Fitting an antibody to the helices of a bacterial chaperone

The surface this antibody covers is a mostly helical patch on a chaperone from Pseudomonadota. It combines small alanines, long charged side chains and a short loop whose backbone is available for hydrogen bonds.

The target sequence is: MTQTAIKKAASAAGSQSALARHLKVTPQAVQKMCATGRVPAERVLDIERLTGVHRSELRPDLYPSIPEEAGCCDAKYARHSFAPVVN

The starting antibody Fv is: VH: QVQLVQSGAEVKKPGSSVKVSCKASGGSIDNVIYSWVRQAPGQGLEYLGEVRLLLDITNYNKKFKGRVTITADKSTSTAYMELSSLRSEDTAVYYCARLRRSYYGGRSSKMYWGQGTMVTVSS VL: DVVMTQSPLSLPVTLGQPASISCRSSQSVYHEYFGLQLNWFQQRPGQSPRRLIYKASNRDSGVPDRFSGSGSGTDFTLKISRVEAEDVGVYYCMQSRQNPHTFGQGTKLEIK

Folding the sequences together gives this model.
């Protein structure tokens, strides 16, 4: 669930307040994300960049996981898995 | 992939300070940690501390309380470690290491290491 | 500080034979979000350290599959299935669960 992912992100940042500072939002905004498990779409990529918690953990409905087994020597999965972001 | 190049060897007197640089060639700045480790001659590895680049969060080994400062410059992809009030027991090779976690499947994490910087503290 | 205890400290091995190195931590290295914070490093003569294993059992990129890590709780093992000449060096375990991060004493692997 996304609630665990945002709590993991806050832990990676050291605290909810630290994460809030770097996201340039109030501490209460991060506290609300952690309490509800809801990560606003516009914050997902910044949280991933700052904390290393993957976007597909934060919002699996917006960012499906990459099929891991297909990526080695076969480019079809790598290209098709991220085709929507070309535009 | 990423190369880490450290500044050259230094000979210092007791009581002075040293600042070692560690420049990364290429690589993303996302979710990057720079760690510093030292190795006295003939001895094992000892952790000094780290900095998380974008978060500006530092952790220090309290053994060095107040003597170690670790910083990083995002614009130059360079980490720094400064050790003050040098003593002869600070004679060691100082290593920087850089870690960036992979966000995507099919790619493993990889830790990169600098070549080491010999710091000799003698009168 | 978490004390990391390695055994053996010296490990002579015949080429092509397996090698096993033990590491024990004085307290748990488990993190509820990040898993086992136990790492293995190799330092070849005259070289910088190189990470082999992270999270107790995951190989770093580019590490040959003859290296494997296992363990849980406070008891961990690094195994080399078939020792090669290039494996000569000192091996360190390290915990990254508690500040400061701490290394074991090192295990010197030599070819008989």
């Amino acid at each position: 669930m996304t609630q665990t992912a945002i709590k993991k992100a806050a832990s990676a940042a050291g605290s909810q307040s630290a994460l809030a500072r770097h996201l340039k939002v109030t501490p209460q905004a991060v506290q609300k994300m952690c309490a509800t498990g809801r990560v606003p779409a516009e914050r997902v990529l910044d949280i991933e960049r700052l904390t290393g918690v993957h976007r597909s953990e934060l919002r699996p409905d917006l960012y499906p996981s990459i099929p891991e087994e297909a990526g080695c020597c076969d480019a079809k999965y790598a290209r098709h898995s991220f085709a929507p972001v070309v535009n | 992939q990423v190369q880490l190049v450290q500044s050259g060897a230094e000979v210092k007197k007791p009581g002075s300070s040293v600042k070692v640089s560690c420049k990364a060639s290429g690589g993303s700045i996302d979710n990057v940690i720079y760690s510093w480790v030292r190795q006295a001659p003939g001895q094992g590895l000892e952790y000094l501390g780290e900095v998380r680049l974008l978060l500006d969060i530092t952790n220090y080994n309290k053994k060095f309380k107040g003597r170690v400062t670790i910083t990083a410059d995002k614009s130059t992809s360079t980490a720094y470690m400064e050790l003050s009030s040098l003593r002869s027991e600070d004679t060691a090779v100082y290593y920087c290491a850089r870690l960036r976690r992979s966000y995507y499947g099919g790619r493993s994490s990889k830790m990169y290491w600098g070549q080491g910087t010999m710091v000799t503290v003698s009168s | 500080d978490v004390v990391m205890t390695q055994s053996p400290l010296s490990l002579p091995v015949t080429l092509g034979q397996p090698a096993s190195i033990s590491c024990r931590s004085s307290q748990s290295v488990y993190h509820e979000y990040f898993g086992l914070q136990l790492n293995w490093f190799q330092q070849r003569p005259g070289q910088s350290p190189r990470r082999l294993i992270y999270k107790a059992s995951n190989r770093d990129s580019g590490v040959p599959d003859r290296f494997s890590g296992s363990g849980s709780g406070t008891d961990f093992t690094l195994k080399i299935s078939r020792v090669e000449a290039e494996d000569v060096g000192v091996y360190y375990c390290m915990q990254s669960r508690q500040n400061p991060h701490t290394f074991g004493q090192g295990t010197k692997l030599e070819i008989k």

Every structure and outcome here comes from computation, and nothing has been measured. Antibody residues are marked HC or LC for the heavy or light chain, and unmarked residues belong to the target. Numbering runs sequentially along each chain and follows no antibody scheme. Each candidate is compared with the working design, the best so far. At first that is the starting Fv, which cannot be placed reliably on the target.

HC S108→N, in CDR-H3, is predicted to leave binding about the same. One small polar side chain replaces another, and neither version settles into a clear position. The starting Fv stays.

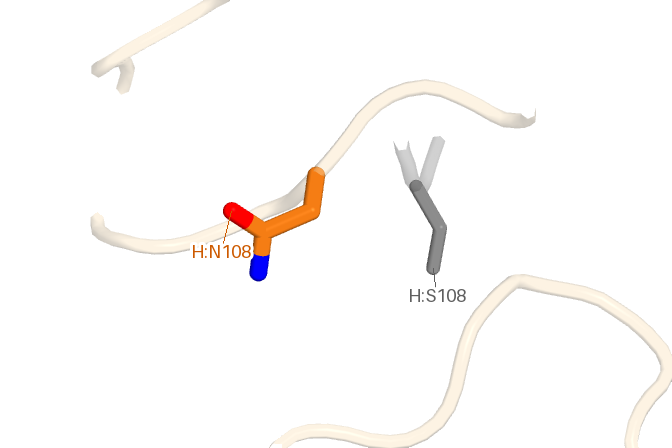
HC S108→N, with no target residue near enough to draw; close-ups show old side chains in gray, new ones in orange and target residues in blue. In every panel, a dashed line is a polar contact in that particular model; the text goes by what most predictions agree on, which may be fewer bonds.

HC L55→H, in CDR-H2, is predicted to weaken binding. A hydrophobic side chain gives way to a polar ring, but with the placement still uncertain, no contact explains the loss.

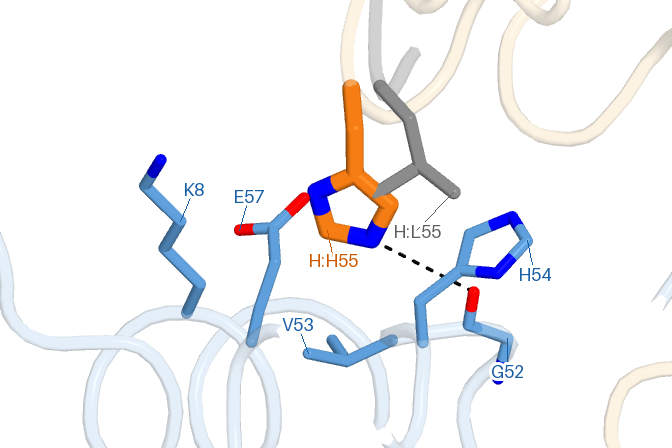
HC L55→H near target G52, V53 and H54, with the old binder overlaid on the new pose.

HC N31→Y + HC R52→L is expected to reduce affinity. It adds an aromatic ring to CDR-H1 and removes a positive charge from CDR-H2. There is still no dependable interface, and the two effects cannot be separated.

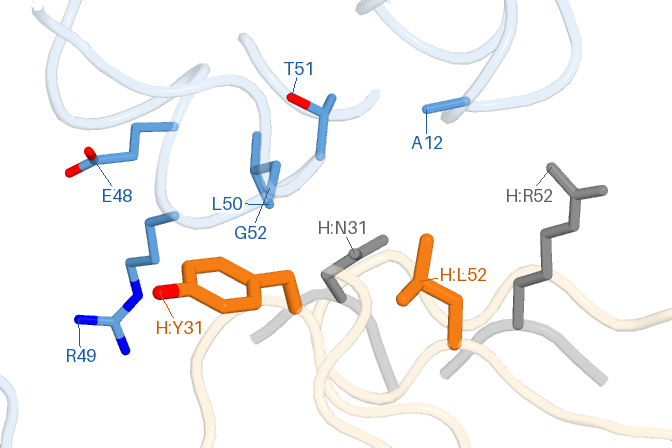
HC N31→Y + HC R52→L with target A12 and E48 through G52.

HC N31→S + HC Y103→A is predicted to be helpful, and becomes the working design. With two smaller side chains, the antibody takes up a definite position. HC S31 forms a backbone-to-backbone hydrogen bond with R49, while HC A103 in CDR-H3 grazes H54. Removing bulk may let the loops approach, though either edit could be responsible.

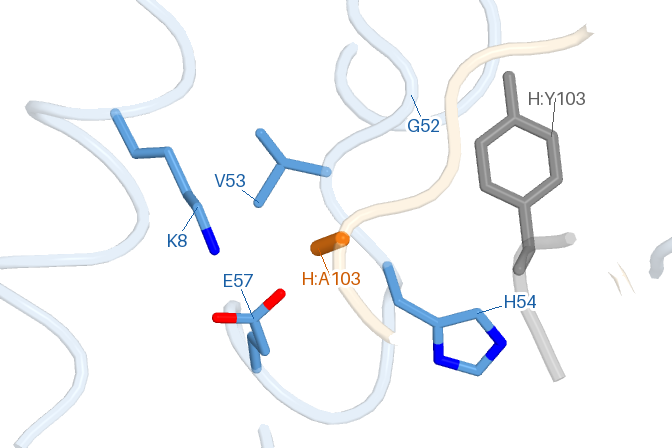
HC Y103→A near target G52, V53 and H54, with the old binder overlaid on the new pose.

HC S31→W + HC R101→T is predicted to be harmful. Before, HC S31 bonds to R49 and HC R101 brushes A12, T51 and G52; afterward, the antibody has no reliable placement. Tryptophan may be too large to sit so near the helix, but losing the arginine could also matter.

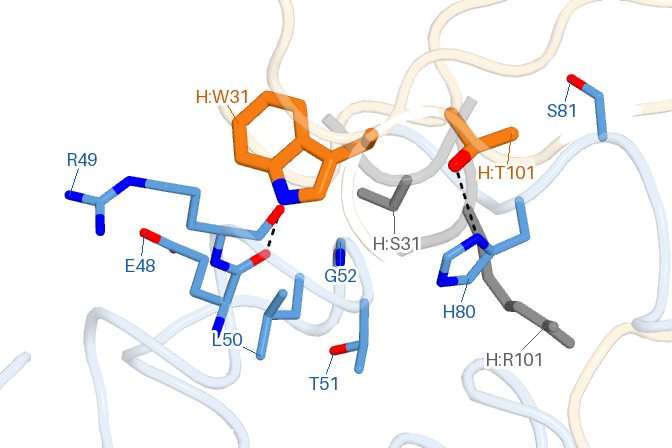
HC S31→W + HC R101→T with target E48 through G52.

With HC R52→K + HC I57→L, binding is predicted to strengthen greatly, and both edits are carried forward. The local contacts hardly explain it: lysine bonds to the backbone of A12 as arginine does, and leucine rests on A13 as isoleucine does. The antibody shifts, however, and HC R107 gains a hydrogen bond to the backbone of E68. These conservative CDR-H2 edits may act by adjusting how the whole Fv sits.

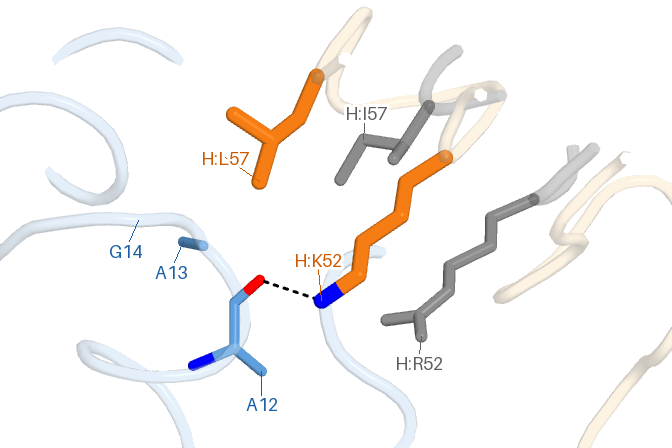
HC R52→K + HC I57→L beside target A12, A13 and G14.

HC S31→T + HC R101→E is expected to reduce affinity sharply. In the working design, the HC S31 hydroxyl bonds to the backbone of E48, R49 and G52. Threonine loses those bonds, though the backbone-to-backbone link to R49 survives. HC R101, despite lying near the positive K8, makes a salt bridge with E57 and a hydrogen bond with H54. Glutamate makes neither, and the shifted CDR-H3 loses contact with Y63, P64 and E68. Both edits plausibly contribute.

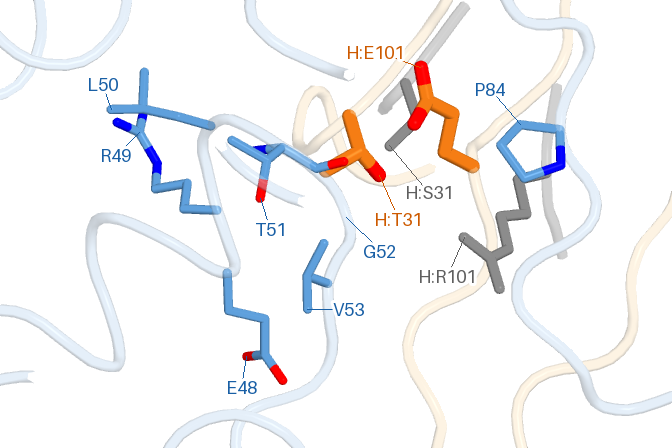
HC S31→T + HC R101→E with target E48 through V53.

HC S31→N + HC K52→R + LC V29→L is predicted to be very harmful. Asparagine keeps the backbone link to R49 but does not reproduce serine's side-chain bonds. Arginine only skims A12, where lysine makes a hydrogen bond, and HC R107 lets go of E68. LC position 29 has no lasting target contact in either form, which points toward the HC edits without proving them responsible.

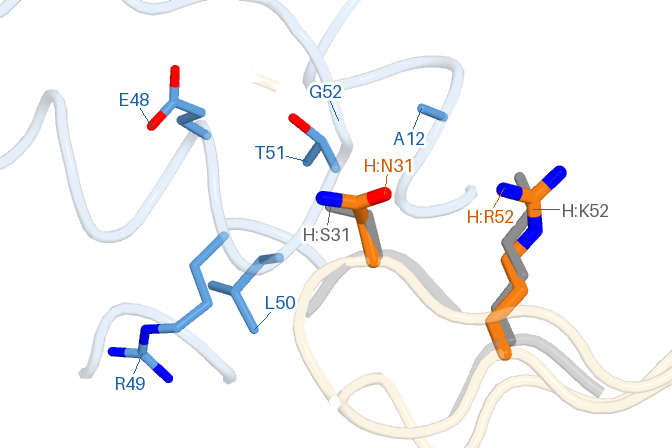
HC S31→N + HC K52→R with target A12 and E48 through G52.

For HC S31→H + HC K52→N + LC H101→P, the prediction is much weaker binding, and the antibody can no longer be placed with confidence. The HC edits replace two side chains that bond to the target backbone. LC H101 has no stable contact to lose, although proline could reshape CDR-L3.

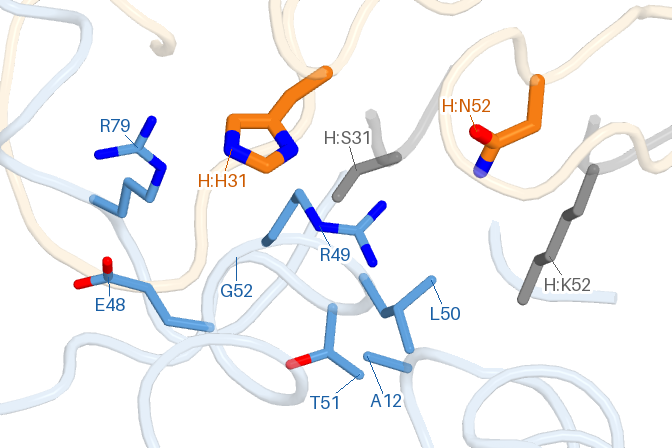
HC S31→H + HC K52→N with target A12 and E48 through G52.

HC S31→Q + HC L57→M is predicted to weaken binding substantially. Glutamine still bonds to the backbone of E48, but merely leans on R49 and G52. Methionine trades leucine's packing on A13 for glancing contact with A12 through G14, and the bond from HC R107 to E68 disappears. The longer, more flexible side chains seem to fit less closely.

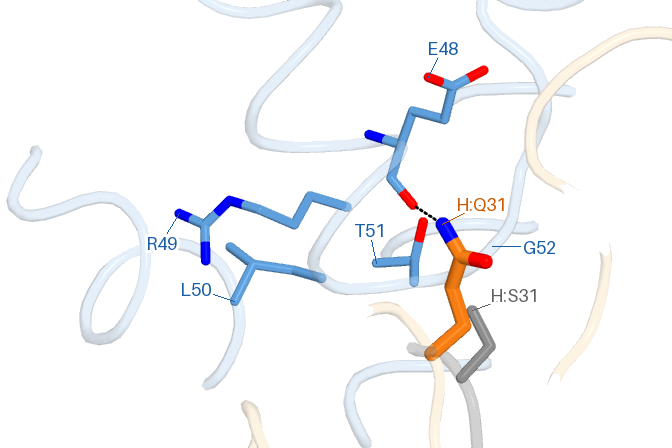
HC S31→Q beside target E48 through G52.

HC L57→I + HC S102→Y + HC A103→Y is expected to reduce affinity. Isoleucine preserves the packing on A13. HC Y102 lies against G52 and loses the bond from its backbone to H54, while HC Y103 scarcely reaches G52. As the antibody moves, HC Y104 leaves Y63 and P64, and HC R107 leaves E68. The added rings appear to displace more than they contribute.

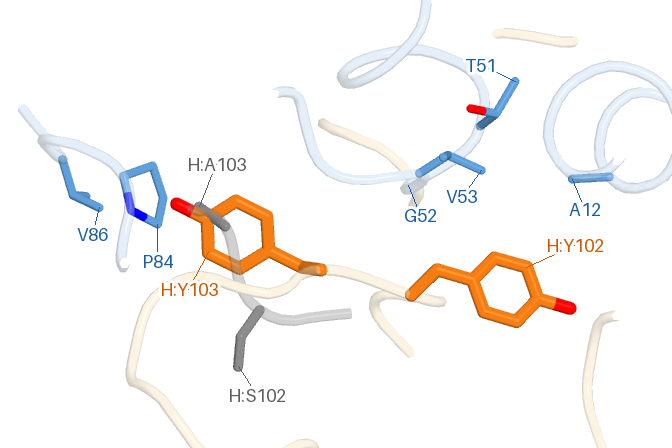
HC S102→Y + HC A103→Y near target T51, G52 and V53, with the old binder overlaid on the new pose.

HC L57→I + HC A103→Y is predicted to be harmful as well, so a loss does not require tyrosine at HC position 102. Contact with A13 persists and HC Y103 presses on G52, but the antibody shifts and CDR-H3 loses its hydrogen bonds to P64 and E68. In this setting, the new packing may not repay those bonds.

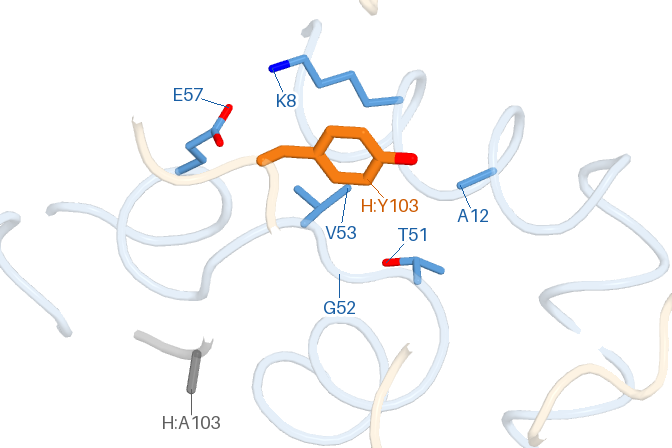
HC A103→Y near target K8, G52 and V53, with the old binder overlaid on the new pose.

HC S102→R is expected to enhance affinity, and joins the working design. The residue keeps its backbone bond to H54, while the long side chain lies against H54 and E68 and bonds to the backbone of I66. A positive charge may also suit the neighborhood of the acidic E68. These gains apparently outweigh the bond from HC R107 to E68, lost as the antibody repositions.

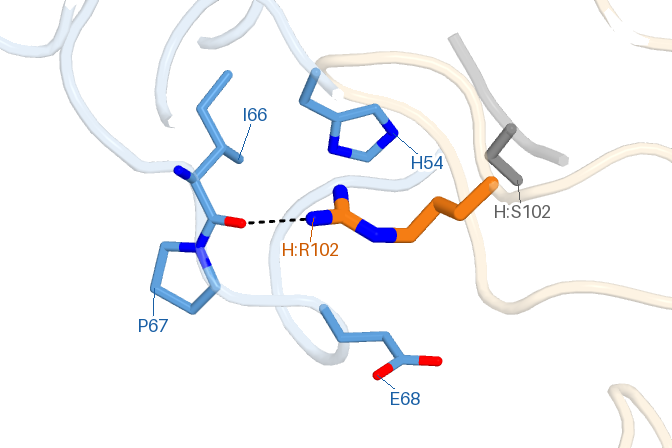
HC S102→R with target H54, I66, P67 and E68.

HC S108→N, made on this working design, is predicted to weaken binding. Serine's faint contact with E68 vanishes and the antibody shifts. HC Y104 gains packing on H54 and HC R101 moves clear of K8, but HC R101 also leaves G52 and HC R102 loses its backbone bond to H54. An edit predicted to be harmless in the starting Fv now has a cost, perhaps because there is an organized interface to disturb.

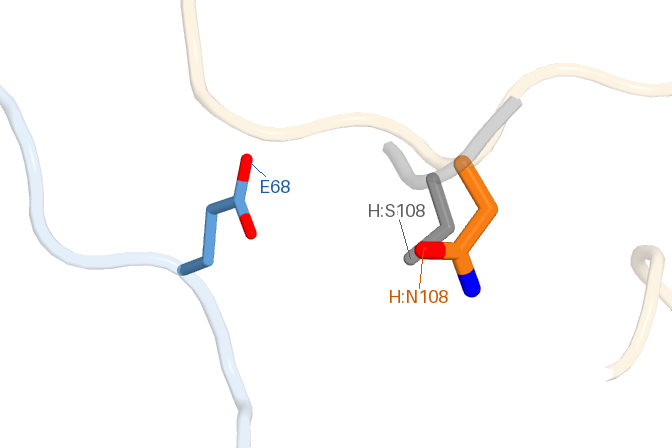
HC S108→N beside target E68.

HC Y104→G is predicted to be harmful. The tyrosine nestles among R55, S56, Y63, I66 and F82 and bonds to the backbone of P64. Glycine replaces none of this, and neighboring residues lose contacts with G52, H54 and E68. The ring seems to anchor this arrangement of CDR-H3.

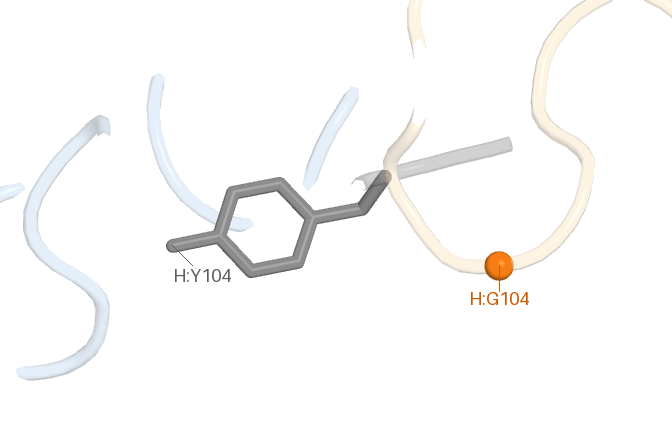
HC Y104→G, with the old binder overlaid on the new pose and no target residue near enough to draw.

HC G105→L + HC R107→M is expected to reduce affinity greatly. The original residues make only light contact around I66, G71 and C72, and their replacements make none that lasts. Nearby, HC R102 loses its backbone bond to H54 and HC Y104 leaves F82. Glycine's flexibility or arginine's charge may support the loop more than the direct contacts suggest.

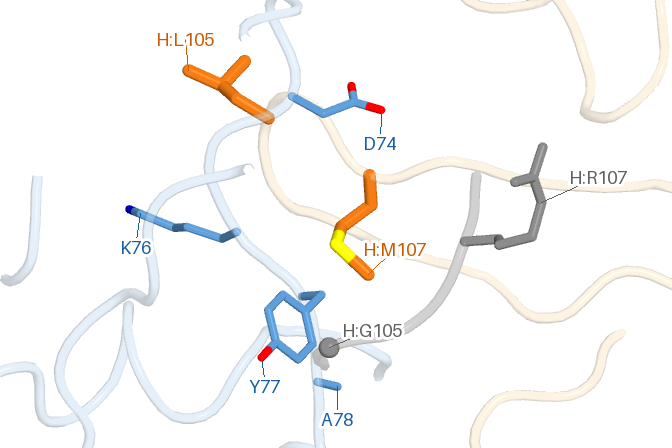
HC G105→L + HC R107→M near target D74, K76, Y77 and A78, with the old binder overlaid on the new pose.

HC R101→Q + HC A103→Y + HC Y104→G is predicted to strengthen binding, and becomes the working design. Glutamine removes a positive charge near K8 and only brushes T51 and G52. HC G104 gives up the tyrosine's broad contacts, just grazing H54 and E57. Meanwhile, where alanine barely reaches H54, HC Y103 packs against K8, G52 and V53 and pairs its backbone with those of G52 and H54. In the shifted complex, HC R107 forms a salt bridge with E48, bonds to the backbone of G52 and rests on H54, while HC R102 loses its H54 bond and E68 packing.

Two of these edits also appear in candidates with weaker predicted binding. A plausible reading is that glycine at HC position 104 frees the loop to seat a tyrosine at HC position 103, with glutamine easing charge repulsion. The gain belongs to the combination.

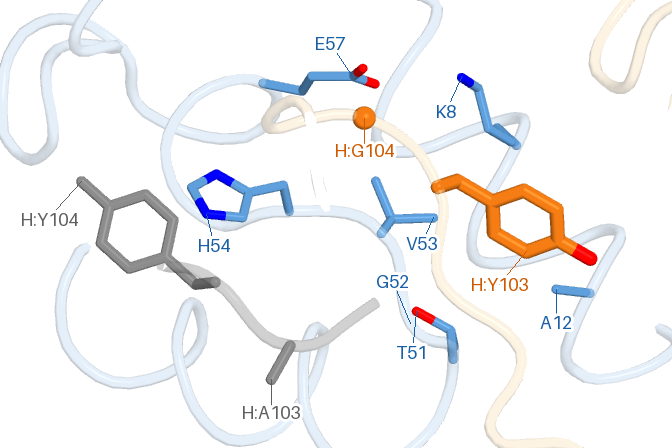
HC A103→Y + HC Y104→G near target K8, G52, V53 and H54, with the old binder overlaid on the new pose.

HC S31→L is predicted to weaken binding severely. Leucine packs along R49 through G52, but the backbone hydrogen bond to R49 is gone. This edit isolates the position, and suggests that a larger hydrophobic side chain cannot make up for serine's close polar fit.

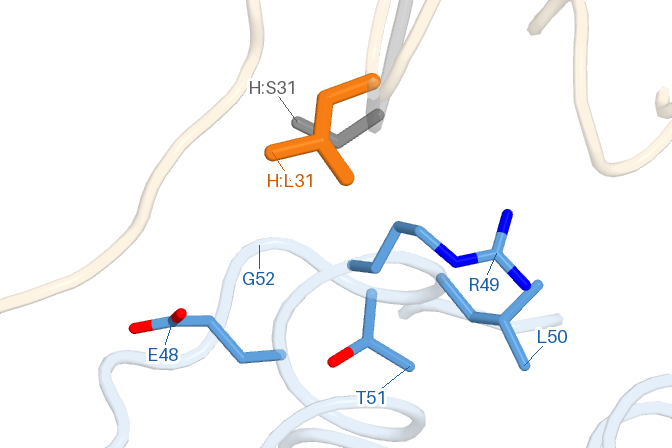
HC S31→L beside target E48 through G52.

The best design overall carries HC N31→S + HC R52→K + HC I57→L + HC R101→Q + HC S102→R + HC Y104→G, with HC Y103 restored and the LC unchanged. It is predicted to bind far better than the starting Fv, through a confidently modelled interface.

Its sequence is: VH: QVQLVQSGAEVKKPGSSVKVSCKASGGSIDSVIYSWVRQAPGQGLEYLGEVKLLLDLTNYNKKFKGRVTITADKSTSTAYMELSSLRSEDTAVYYCARLRQRYGGGRSSKMYWGQGTMVTVSS VL: DVVMTQSPLSLPVTLGQPASISCRSSQSVYHEYFGLQLNWFQQRPGQSPRRLIYKASNRDSGVPDRFSGSGSGTDFTLKISRVEAEDVGVYYCMQSRQNPHTFGQGTKLEIK

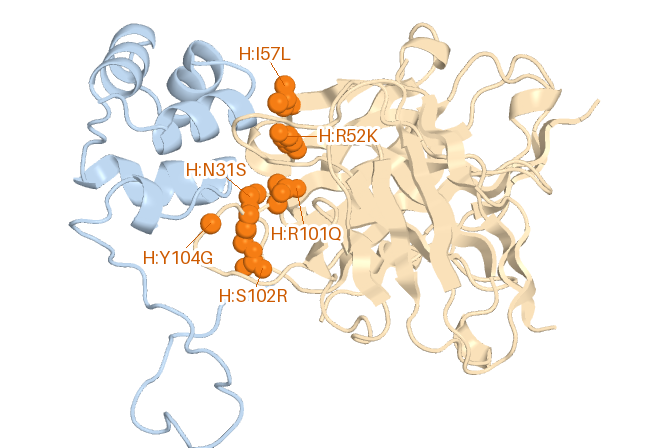
The final complex, with the target in pale blue, the binder in pale orange and side chains that differ from the start as orange spheres.

The predictions favor a binder that gets close to this target's backbone. Serine suits HC position 31, bonding to R49 while HC D30 and HC L54 pack on the same residue. Every candidate that replaces this serine with something larger fares worse, although only leucine is tested alone. In CDR-H2, HC K52 and HC L57 are favored as a pair, with the lysine bonding to the backbone of A12, and HC L55 supplies hydrophobic contact with A13, H22 and L50. The aromatic rings of LC Y33 and LC F34 cover the helix from T4 to A12, though no edit tests them.

In CDR-H3, the predictions favor a tyrosine at HC position 103 lying along G52 through H54, together with a neutral HC Q101 and a flexible HC G104, and a positive HC R107 reaching E48. Arginine at HC position 102 is favored in the earlier loop arrangement, and its final role is less clear. The things to avoid are bulk at HC position 31, hydrophobic replacements for HC G105 and HC R107 together, and removing the loop's aromatic anchor without providing another.